The surface that the binder covered on its target, an Fe/B12 periplasmic-binding domain-containing protein from Micrococcaceae, ran from helices rich in acidic side chains to loops of mixed polar and hydrophobic character. The 69-residue minibinder lay across it with two helices and a long trailing loop. All structures and changes in binding described here came from computation, not experiment.

Target sequence: MKRTRLATRLTAVVAAAALALTGCSGNGDNNKGSSETIEIKHAQGTTQVPKKPEKIFSYDLASTDTLKALGTDVAGVAEFTYPEQMKYLEDDKYTKIGGPKEPDLEKVAAEKPDLIIISGRTADAYKDLSDIAPTIDMSVDATKPLESFEENTRSLAKIVDNEKEADEKLGELEKRIDEVKARAEKSDLTTMTLMVSGGKLTAYAKGSRFGIINDILGFKPAADVKASGPHGESVSFEFVKDKNPGAIFAIDRDQAIGESSGESAKQVLDNKLVNKTDAAKNNKIIYLDAANWYLVGYGLTTVPKMIDEVEKALD

Starting binder, the initial lead: NTQAELRARFRRIYRLLRRAEANGASSDRIDRIERRLEAVGEALKQHRRERRERFGPNSRYDEDSDDDQ

Predicted complex (target, then binder):
Amino acid sequence: MKRTRLATRLTAVVAAAALALTGCSGNGDNNKGSSETIEIKHAQGTTQVPKKPEKIFSYDLASTDTLKALGTDVAGVAEFTYPEQMKYLEDDKYTKIGGPKEPDLEKVAAEKPDLIIISGRTADAYKDLSDIAPTIDMSVDATKPLESFEENTRSLAKIVDNEKEADEKLGELEKRIDEVKARAEKSDLTTMTLMVSGGKLTAYAKGSRFGIINDILGFKPAADVKASGPHGESVSFEFVKDKNPGAIFAIDRDQAIGESSGESAKQVLDNKLVNKTDAAKNNKIIYLDAANWYLVGYGLTTVPKMIDEVEKALD
Amino acid sequence: NTQAELRARFRRIYRLLRRAEANGASSDRIDRIERRLEAVGEALKQHRRERRERFGPNSRYDEDSDDDQ
Repeated sequence: MKRTRLATRLTAVVAAAALALTGCSGNGDNNKGSSETIEIKHAQGTTQVPKKPEKIFSYDLASTDTLKALGTDVAGVAEFTYPEQMKYLEDDKYTKIGGPKEPDLEKVAAEKPDLIIISGRTADAYKDLSDIAPTIDMSVDATKPLESFEENTRSLAKIVDNEKEADEKLGELEKRIDEVKARAEKSDLTTMTLMVSGGKLTAYAKGSRFGIINDILGFKPAADVKASGPHGESVSFEFVKDKNPGAIFAIDRDQAIGESSGESAKQVLDNKLVNKTDAAKNNKIIYLDAANWYLVGYGLTTVPKMIDEVEKALD
Repeated sequence: NTQAELRARFRRIYRLLRRAEANGASSDRIDRIERRLEAVGEALKQHRRERRERFGPNSRYDEDSDDDQ
């Protein structure tokens, strides 16, 4: 395996040298028109990215979703328990490049991708991966989630030469956001976003990873909680009862990651204290698509679905 | 963190490999550097297997996730 990879490299170098006569391909590679690059700003800084890359490796399911919506398939993907709409990534044609927190650096180096895409779970491997190939971090900035998501979408579209399709889809999405935001602003409804894991509750609000609810769509929080980026605030069932939200958006983390040994979010939230809330009484406990909200995040296909789910609280 | 230390070692050896290639080093020297890189890559794979055997396959989301509380 390792010796086969080494022999393959030596064979490839010899074949490339024979085709490149007098080394002119080596001398000219940086100046070839097919090596056109564009500057991409992202969460880790600025990267020169080849235009229309053939071999894209993605550790980020949101970017994989966006690229597919723009007509581009990736060549390699991180190992995930894939959501239902992404189970096609299980096929062996997709190179598995390690877990989202445990990149397979040797395989990535051997495969020589043209572009590597990461996000939050992979962020601390940026230096390792960027030494191998151009690497961009498409993490969404939770302090400006809509702007950040749109910038990331346009960056990916620019890379794959499909900015027109991206502008059209983002334009449709902005109209949809404006419609739901107007309804949420006219409503007296207050909301609480809860992640449920291991029978425990964590609340999220503005400036968090689930900020599409409050920061983008303008739903009113029932409570101020200390939430920032990936981090929420641990809360009790008494807190939920006392704040009395008009709707609850529930994310079952254990379901999203394929853990089935404990109580579901539905079982946890069916209790005497939560049942006293207006959300429970009015059948406004909305169980969100756990995989899309927890594993995928802000993709060009998943964001419209998230909007549709959250809008149900207004019905 | 053992994974972070192994990744840093991988990065240093990989940069050495790239510099050696850019400077036209002999194939013997390239081979030696590649074997070092493979050894660190194998150590990283072993670390991942041991961690998954001990903590299960879902641990890839839990331990160092930005989503942990």

The first mutant changed binder Arg11 to Lys and Gln69 to His. Arg11, on the first helix, had formed a salt bridge with target Asp128 and rested against Lys127 and Asp131, while Gln69 had touched target Met195 and Thr202. The mutant was predicted to bind much more weakly. Lysine kept the salt bridge but lost Lys127, and histidine found no steady partner. Arginine's broad guanidinium group may have fitted this acidic patch better, though either substitution could have contributed.

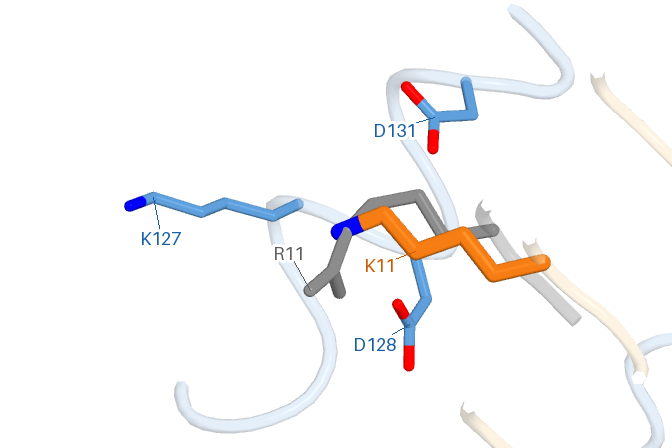
Arg11 to Lys, with the old side chain gray, the new one orange, and target Lys127, Asp128 and Asp131 blue. Each close-up shows one of several predicted models, with close polar atoms joined by dashes; some don't hold up in repeat predictions, and the text doesn't count them.

Next, binder Arg15 went to Lys and Leu17 to Ala. Arg15 had leaned on target Asp131 and paired with its charge, whereas Leu17 had no consistent target contact. Predicted binding was about the same, and the starting design remained the current lead. Lysine preserved the salt bridge, suggesting that a positive charge sufficed here.

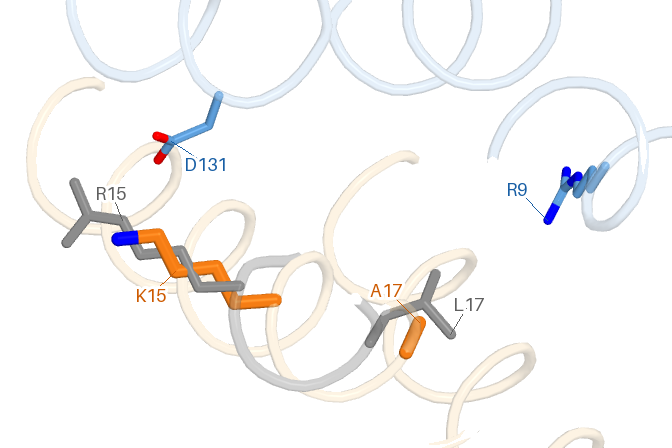
Arg15 to Lys and Leu17 to Ala, with target Arg9 and Asp131.

On the binder's second helix, Glu38 to His replaced a side chain that had touched target Lys2 and sat near the similarly charged Glu106. This mutant was predicted to bind more tightly and became the current lead. Histidine lay against Glu106 and hydrogen-bonded to it, probably turning a repulsion between carboxylates into an attraction.

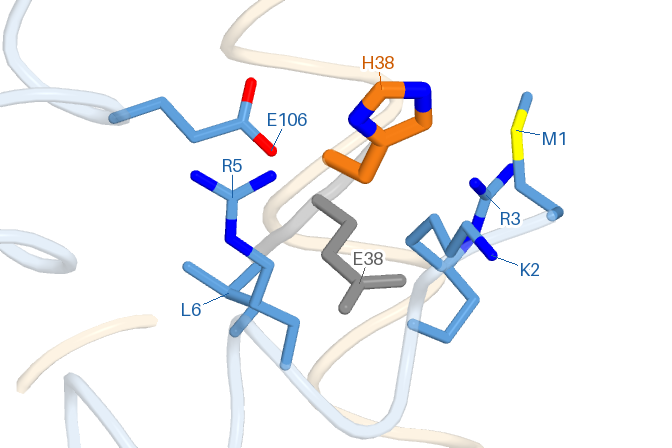
Glu38 to His, with target Glu106, Lys2 and nearby residues.

In the binder's loop, Pro57 to Ala came with Ser59 to Ala. Proline had lacked a steady partner, and serine had only grazed target Lys101. The prediction was for tighter binding, so both substitutions were carried forward. Ala57 now nestled against target Ile257, binder Asn58 hydrogen-bonded to target Arg253, and binder Arg60 settled against target Glu79. Removing proline's backbone constraint may have let the loop adjust, but neither alanine was tested alone.

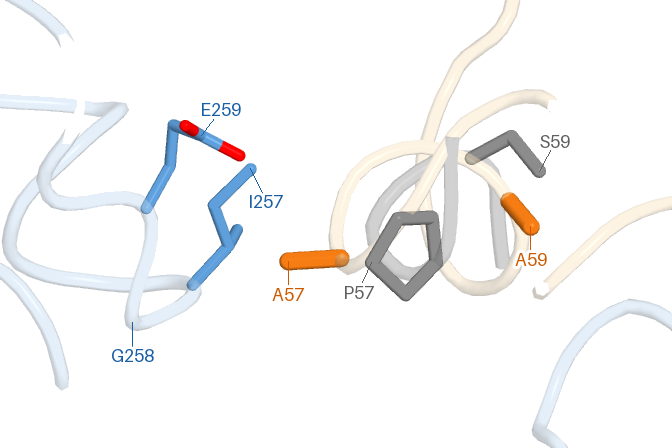
Pro57 to Ala and Ser59 to Ala, with target Ile257, Gly258 and Glu259.

Binder Lys45 to Arg lengthened a side chain that had scarcely reached target Asp104 and Glu106. Computed binding hardly moved, and lysine was retained. Arginine formed salt bridges with both acids, but binder Arg60 lost its bridge to target Glu79, perhaps offsetting the gain.

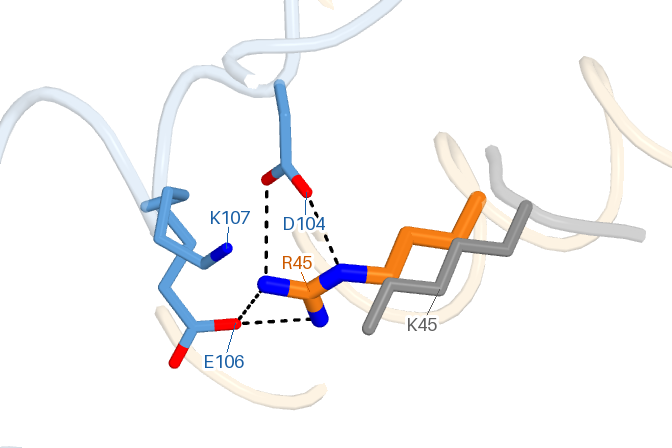
Lys45 to Arg, with target Asp104, Glu106 and Lys107.

Another mutant combined binder Ala57 to Tyr with Arg60 to Asp. Alanine had touched target Ile257, and arginine had paired with target Glu79. It was predicted to bind about as tightly as the current lead and was set aside. Tyrosine spread across target Ile257, Gly258 and Glu259, while aspartate met target Pro100. Tolerance of a charge reversal suggested that the Glu79 bridge was dispensable.

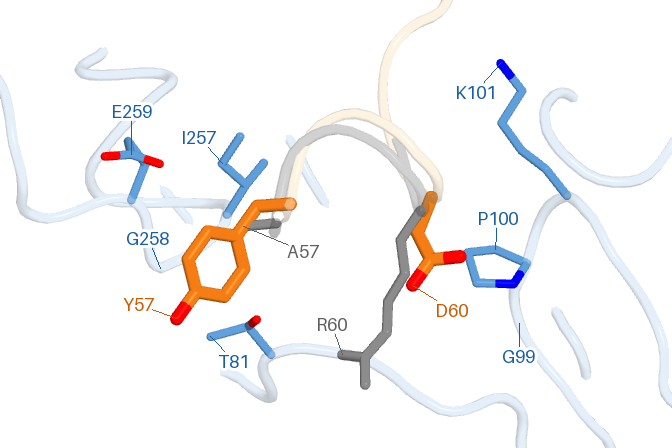
Ala57 to Tyr and Arg60 to Asp, with target residues including Pro100, Ile257, Gly258 and Glu259.

Binder Glu34, which had brushed target Leu6, was then changed to Arg, and Arg60, the partner of target Glu79, to Val. Predicted binding stayed level, and neither substitution was adopted. Arg34 made no lasting contact, and valine rested on target Pro100, possibly making up for the lost salt bridge with hydrophobic contact.

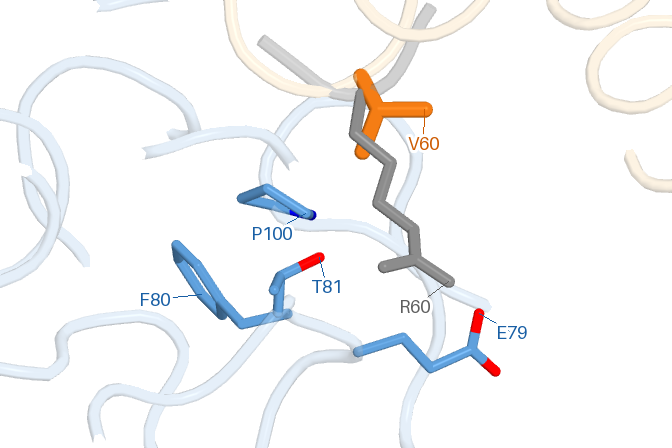
Arg60 to Val, with target Glu79, Phe80, Thr81 and Pro100.

Binder Tyr61 to Trp enlarged a ring that had sat among target Phe80, Pro100, Arg121, Ile257 and Leu295, with a hydrogen bond to the backbone of Thr81. The mutant was predicted to bind more weakly. The binder shifted, tryptophan merely skimmed target Lys101, and neighboring loop contacts disappeared. The bulkier indole probably could not reproduce tyrosine's fit or its hydrogen bond.

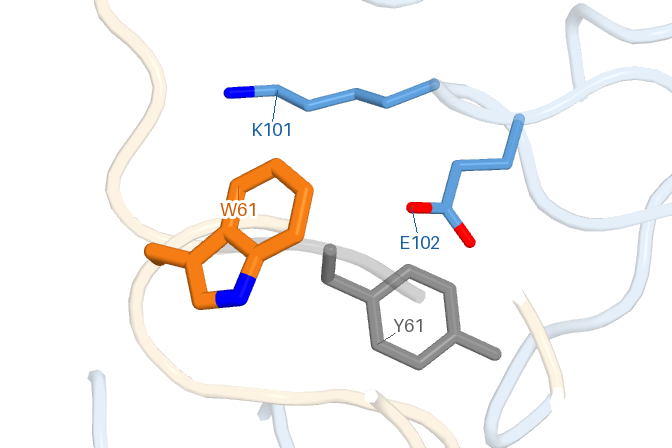
Tyr61 to Trp, with the old binder laid onto the new pose beside target Lys101 and Glu102.

Binder Glu34 to Arg returned alongside His38 to Tyr. Glutamate had made only glancing contact with target Leu6, whereas histidine had hydrogen-bonded to target Glu106. Weaker binding was predicted. The binder moved, Arg34 again lacked a partner, and tyrosine hardly reached Glu106. Since Arg34 had been tolerated in another pairing, losing histidine's hydrogen bond was the likelier cause, though it was not isolated.

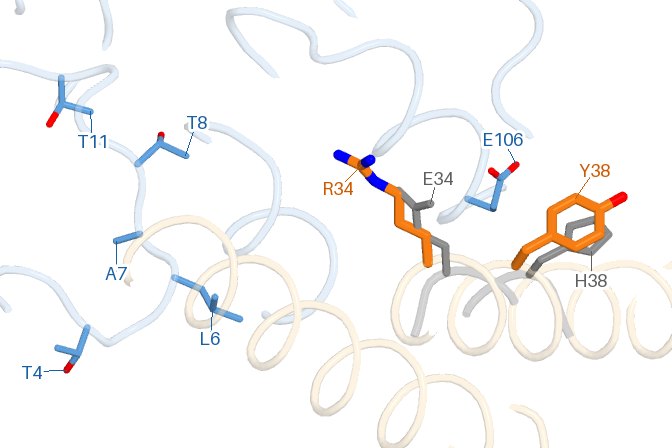
Glu34 to Arg and His38 to Tyr, with target residues including Leu6 and Glu106.

Binder Arg11 to Lys was then paired with Lys45 to Glu. Arg11 had engaged target Lys127, Asp128 and Asp131, and Lys45 had lain at the edge of target Asp104 and Glu106. This mutant was predicted to bind far more weakly. Lys11 again kept the Asp128 bridge but lost Lys127, and Glu45 brought a negative charge near Asp104. Two large setbacks sharing Lys11 pointed to a need for arginine, although repulsion may have added to this one.

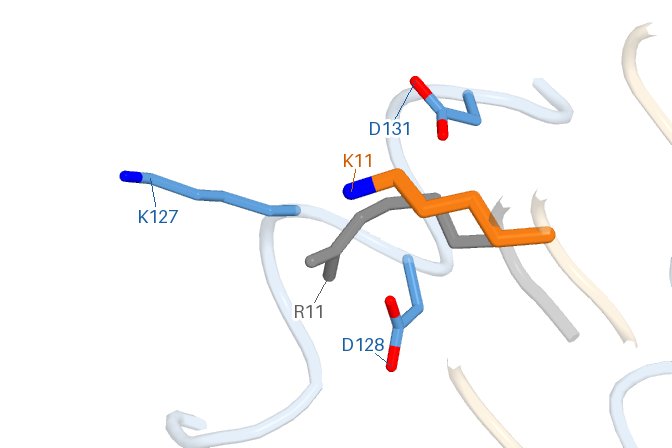
Arg11 to Lys, with target Lys127, Asp128 and Asp131.

Binder Gln3 to Thr was tried with Lys45 to Arg. Glutamine had touched target Glu102 and hydrogen-bonded to the backbone of Lys101, while lysine had lightly contacted target Asp104 and Glu106. Modelled binding was essentially unchanged, so the current lead stood. The binder shifted, threonine held no steady contact, and arginine again bridged both acids. Gains and losses may have cancelled, though those bridges had brought no benefit earlier either.

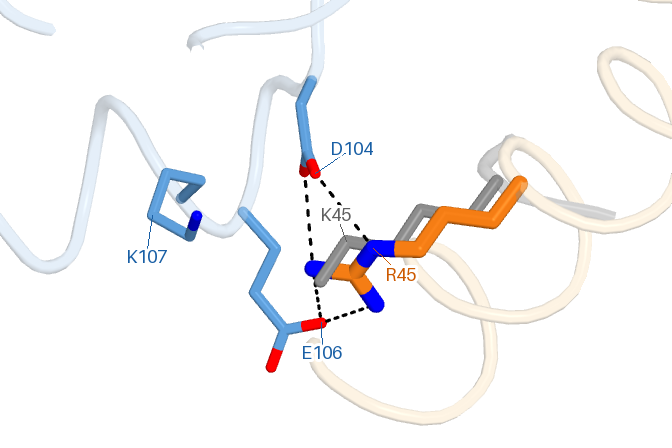
Lys45 to Arg, beside target Asp104, Glu106 and Lys107.

Binder Arg48 to Tyr and Arg60 to Val replaced side chains that had lain against target Glu102 and Glu79, respectively. The mutant was predicted to bind more tightly and became the current lead. Tyrosine stayed on Glu102, valine touched target Pro100 and Glu102, and binder Lys45 gained a salt bridge with target Asp104. The two uncharged side chains may have fitted this target loop more snugly. Valine had brought no gain alongside Arg34, so the benefit could have come from tyrosine or from the combination.

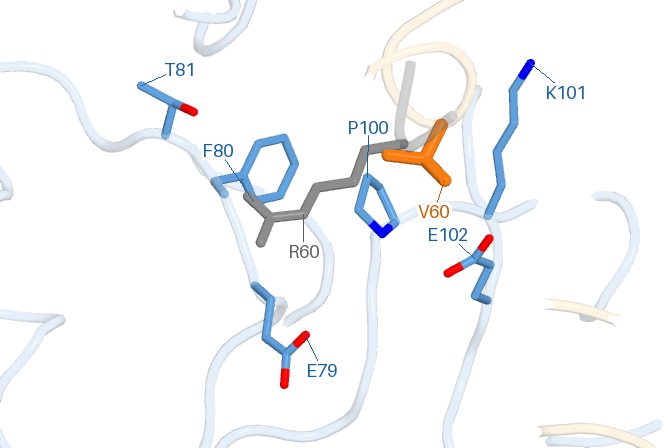
Arg60 to Val, with target residues including Glu79, Pro100 and Glu102.

Binder Glu63 to Lys reversed the charge of a loop residue that had formed a salt bridge with target Arg121 and touched Arg209 and Pro230. Predicted binding was little different, and glutamate was kept. The binder repositioned, leaving lysine in faint contact with target Arg209, Pro230 and Tyr294. The contacts did not explain why losing the bridge cost so little.

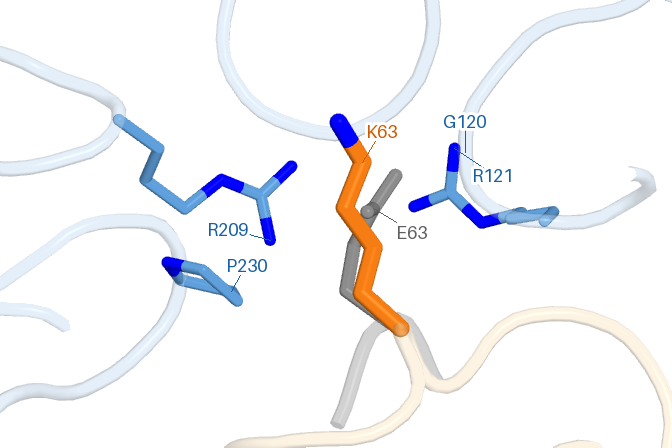
Glu63 to Lys, with target Gly120, Arg121, Arg209 and Pro230.

Binder Ala59 to Gly was combined with Tyr61 to Gly. Alanine had just reached target Lys101, while tyrosine had lodged among target Phe80, Pro100, Ile257 and Leu295 and hydrogen-bonded to Thr81. The mutant was predicted to bind more weakly. Neither glycine held the target, the binder shifted, and its Val60, Asp62 and Glu63 lost contacts. Removing the ring probably unmoored the loop, and glycine's flexibility may have loosened it further.

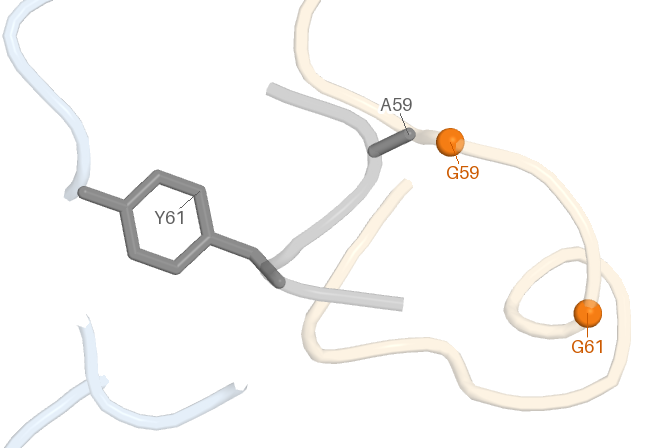
Ala59 to Gly and Tyr61 to Gly, with the old binder laid onto the new pose and no target residue near enough to draw.

The best design overall carried Glu38 to His, Arg48 to Tyr, Pro57 to Ala, Ser59 to Ala and Arg60 to Val. It was predicted to bind far more tightly than the starting binder, with a confidently modelled interface.

Final binder: NTQAELRARFRRIYRLLRRAEANGASSDRIDRIERRLHAVGEALKQHYRERRERFGANAVYDEDSDDDQ

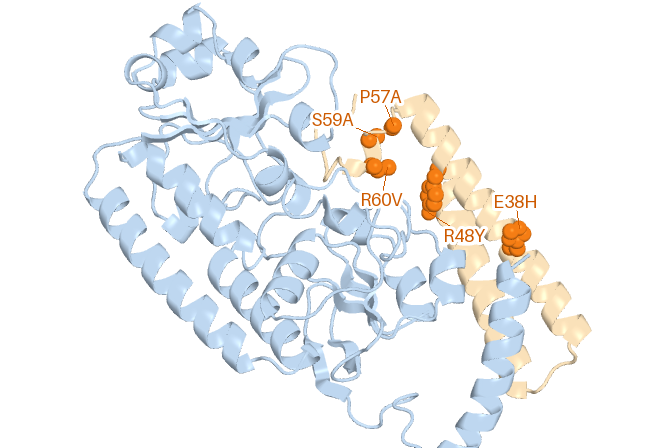
The whole final complex, with the target pale blue, the binder pale orange and the substituted side chains as orange spheres.

Against this target, the predictions favored a binder whose helices complemented the acidic surface. On the first helix, that meant arginine at position 11 facing target Asp128 and a positive charge at 15 for target Asp131; binder Arg7, Phe10 and Tyr14 also lined the interface but were never varied. On the second, it meant histidine at 38 to hydrogen-bond with target Glu106, and lysine or arginine at 45. In the loop, the predictions favored tyrosine at 61 in the largely hydrophobic pocket. Alanines at 57 and 59 were favored as a pair, as were Tyr48 and Val60. They argued against acidic side chains near target Asp104 and Glu106, lysine at binder position 11, tyrosine at 38, and enlarging or removing the ring at 61.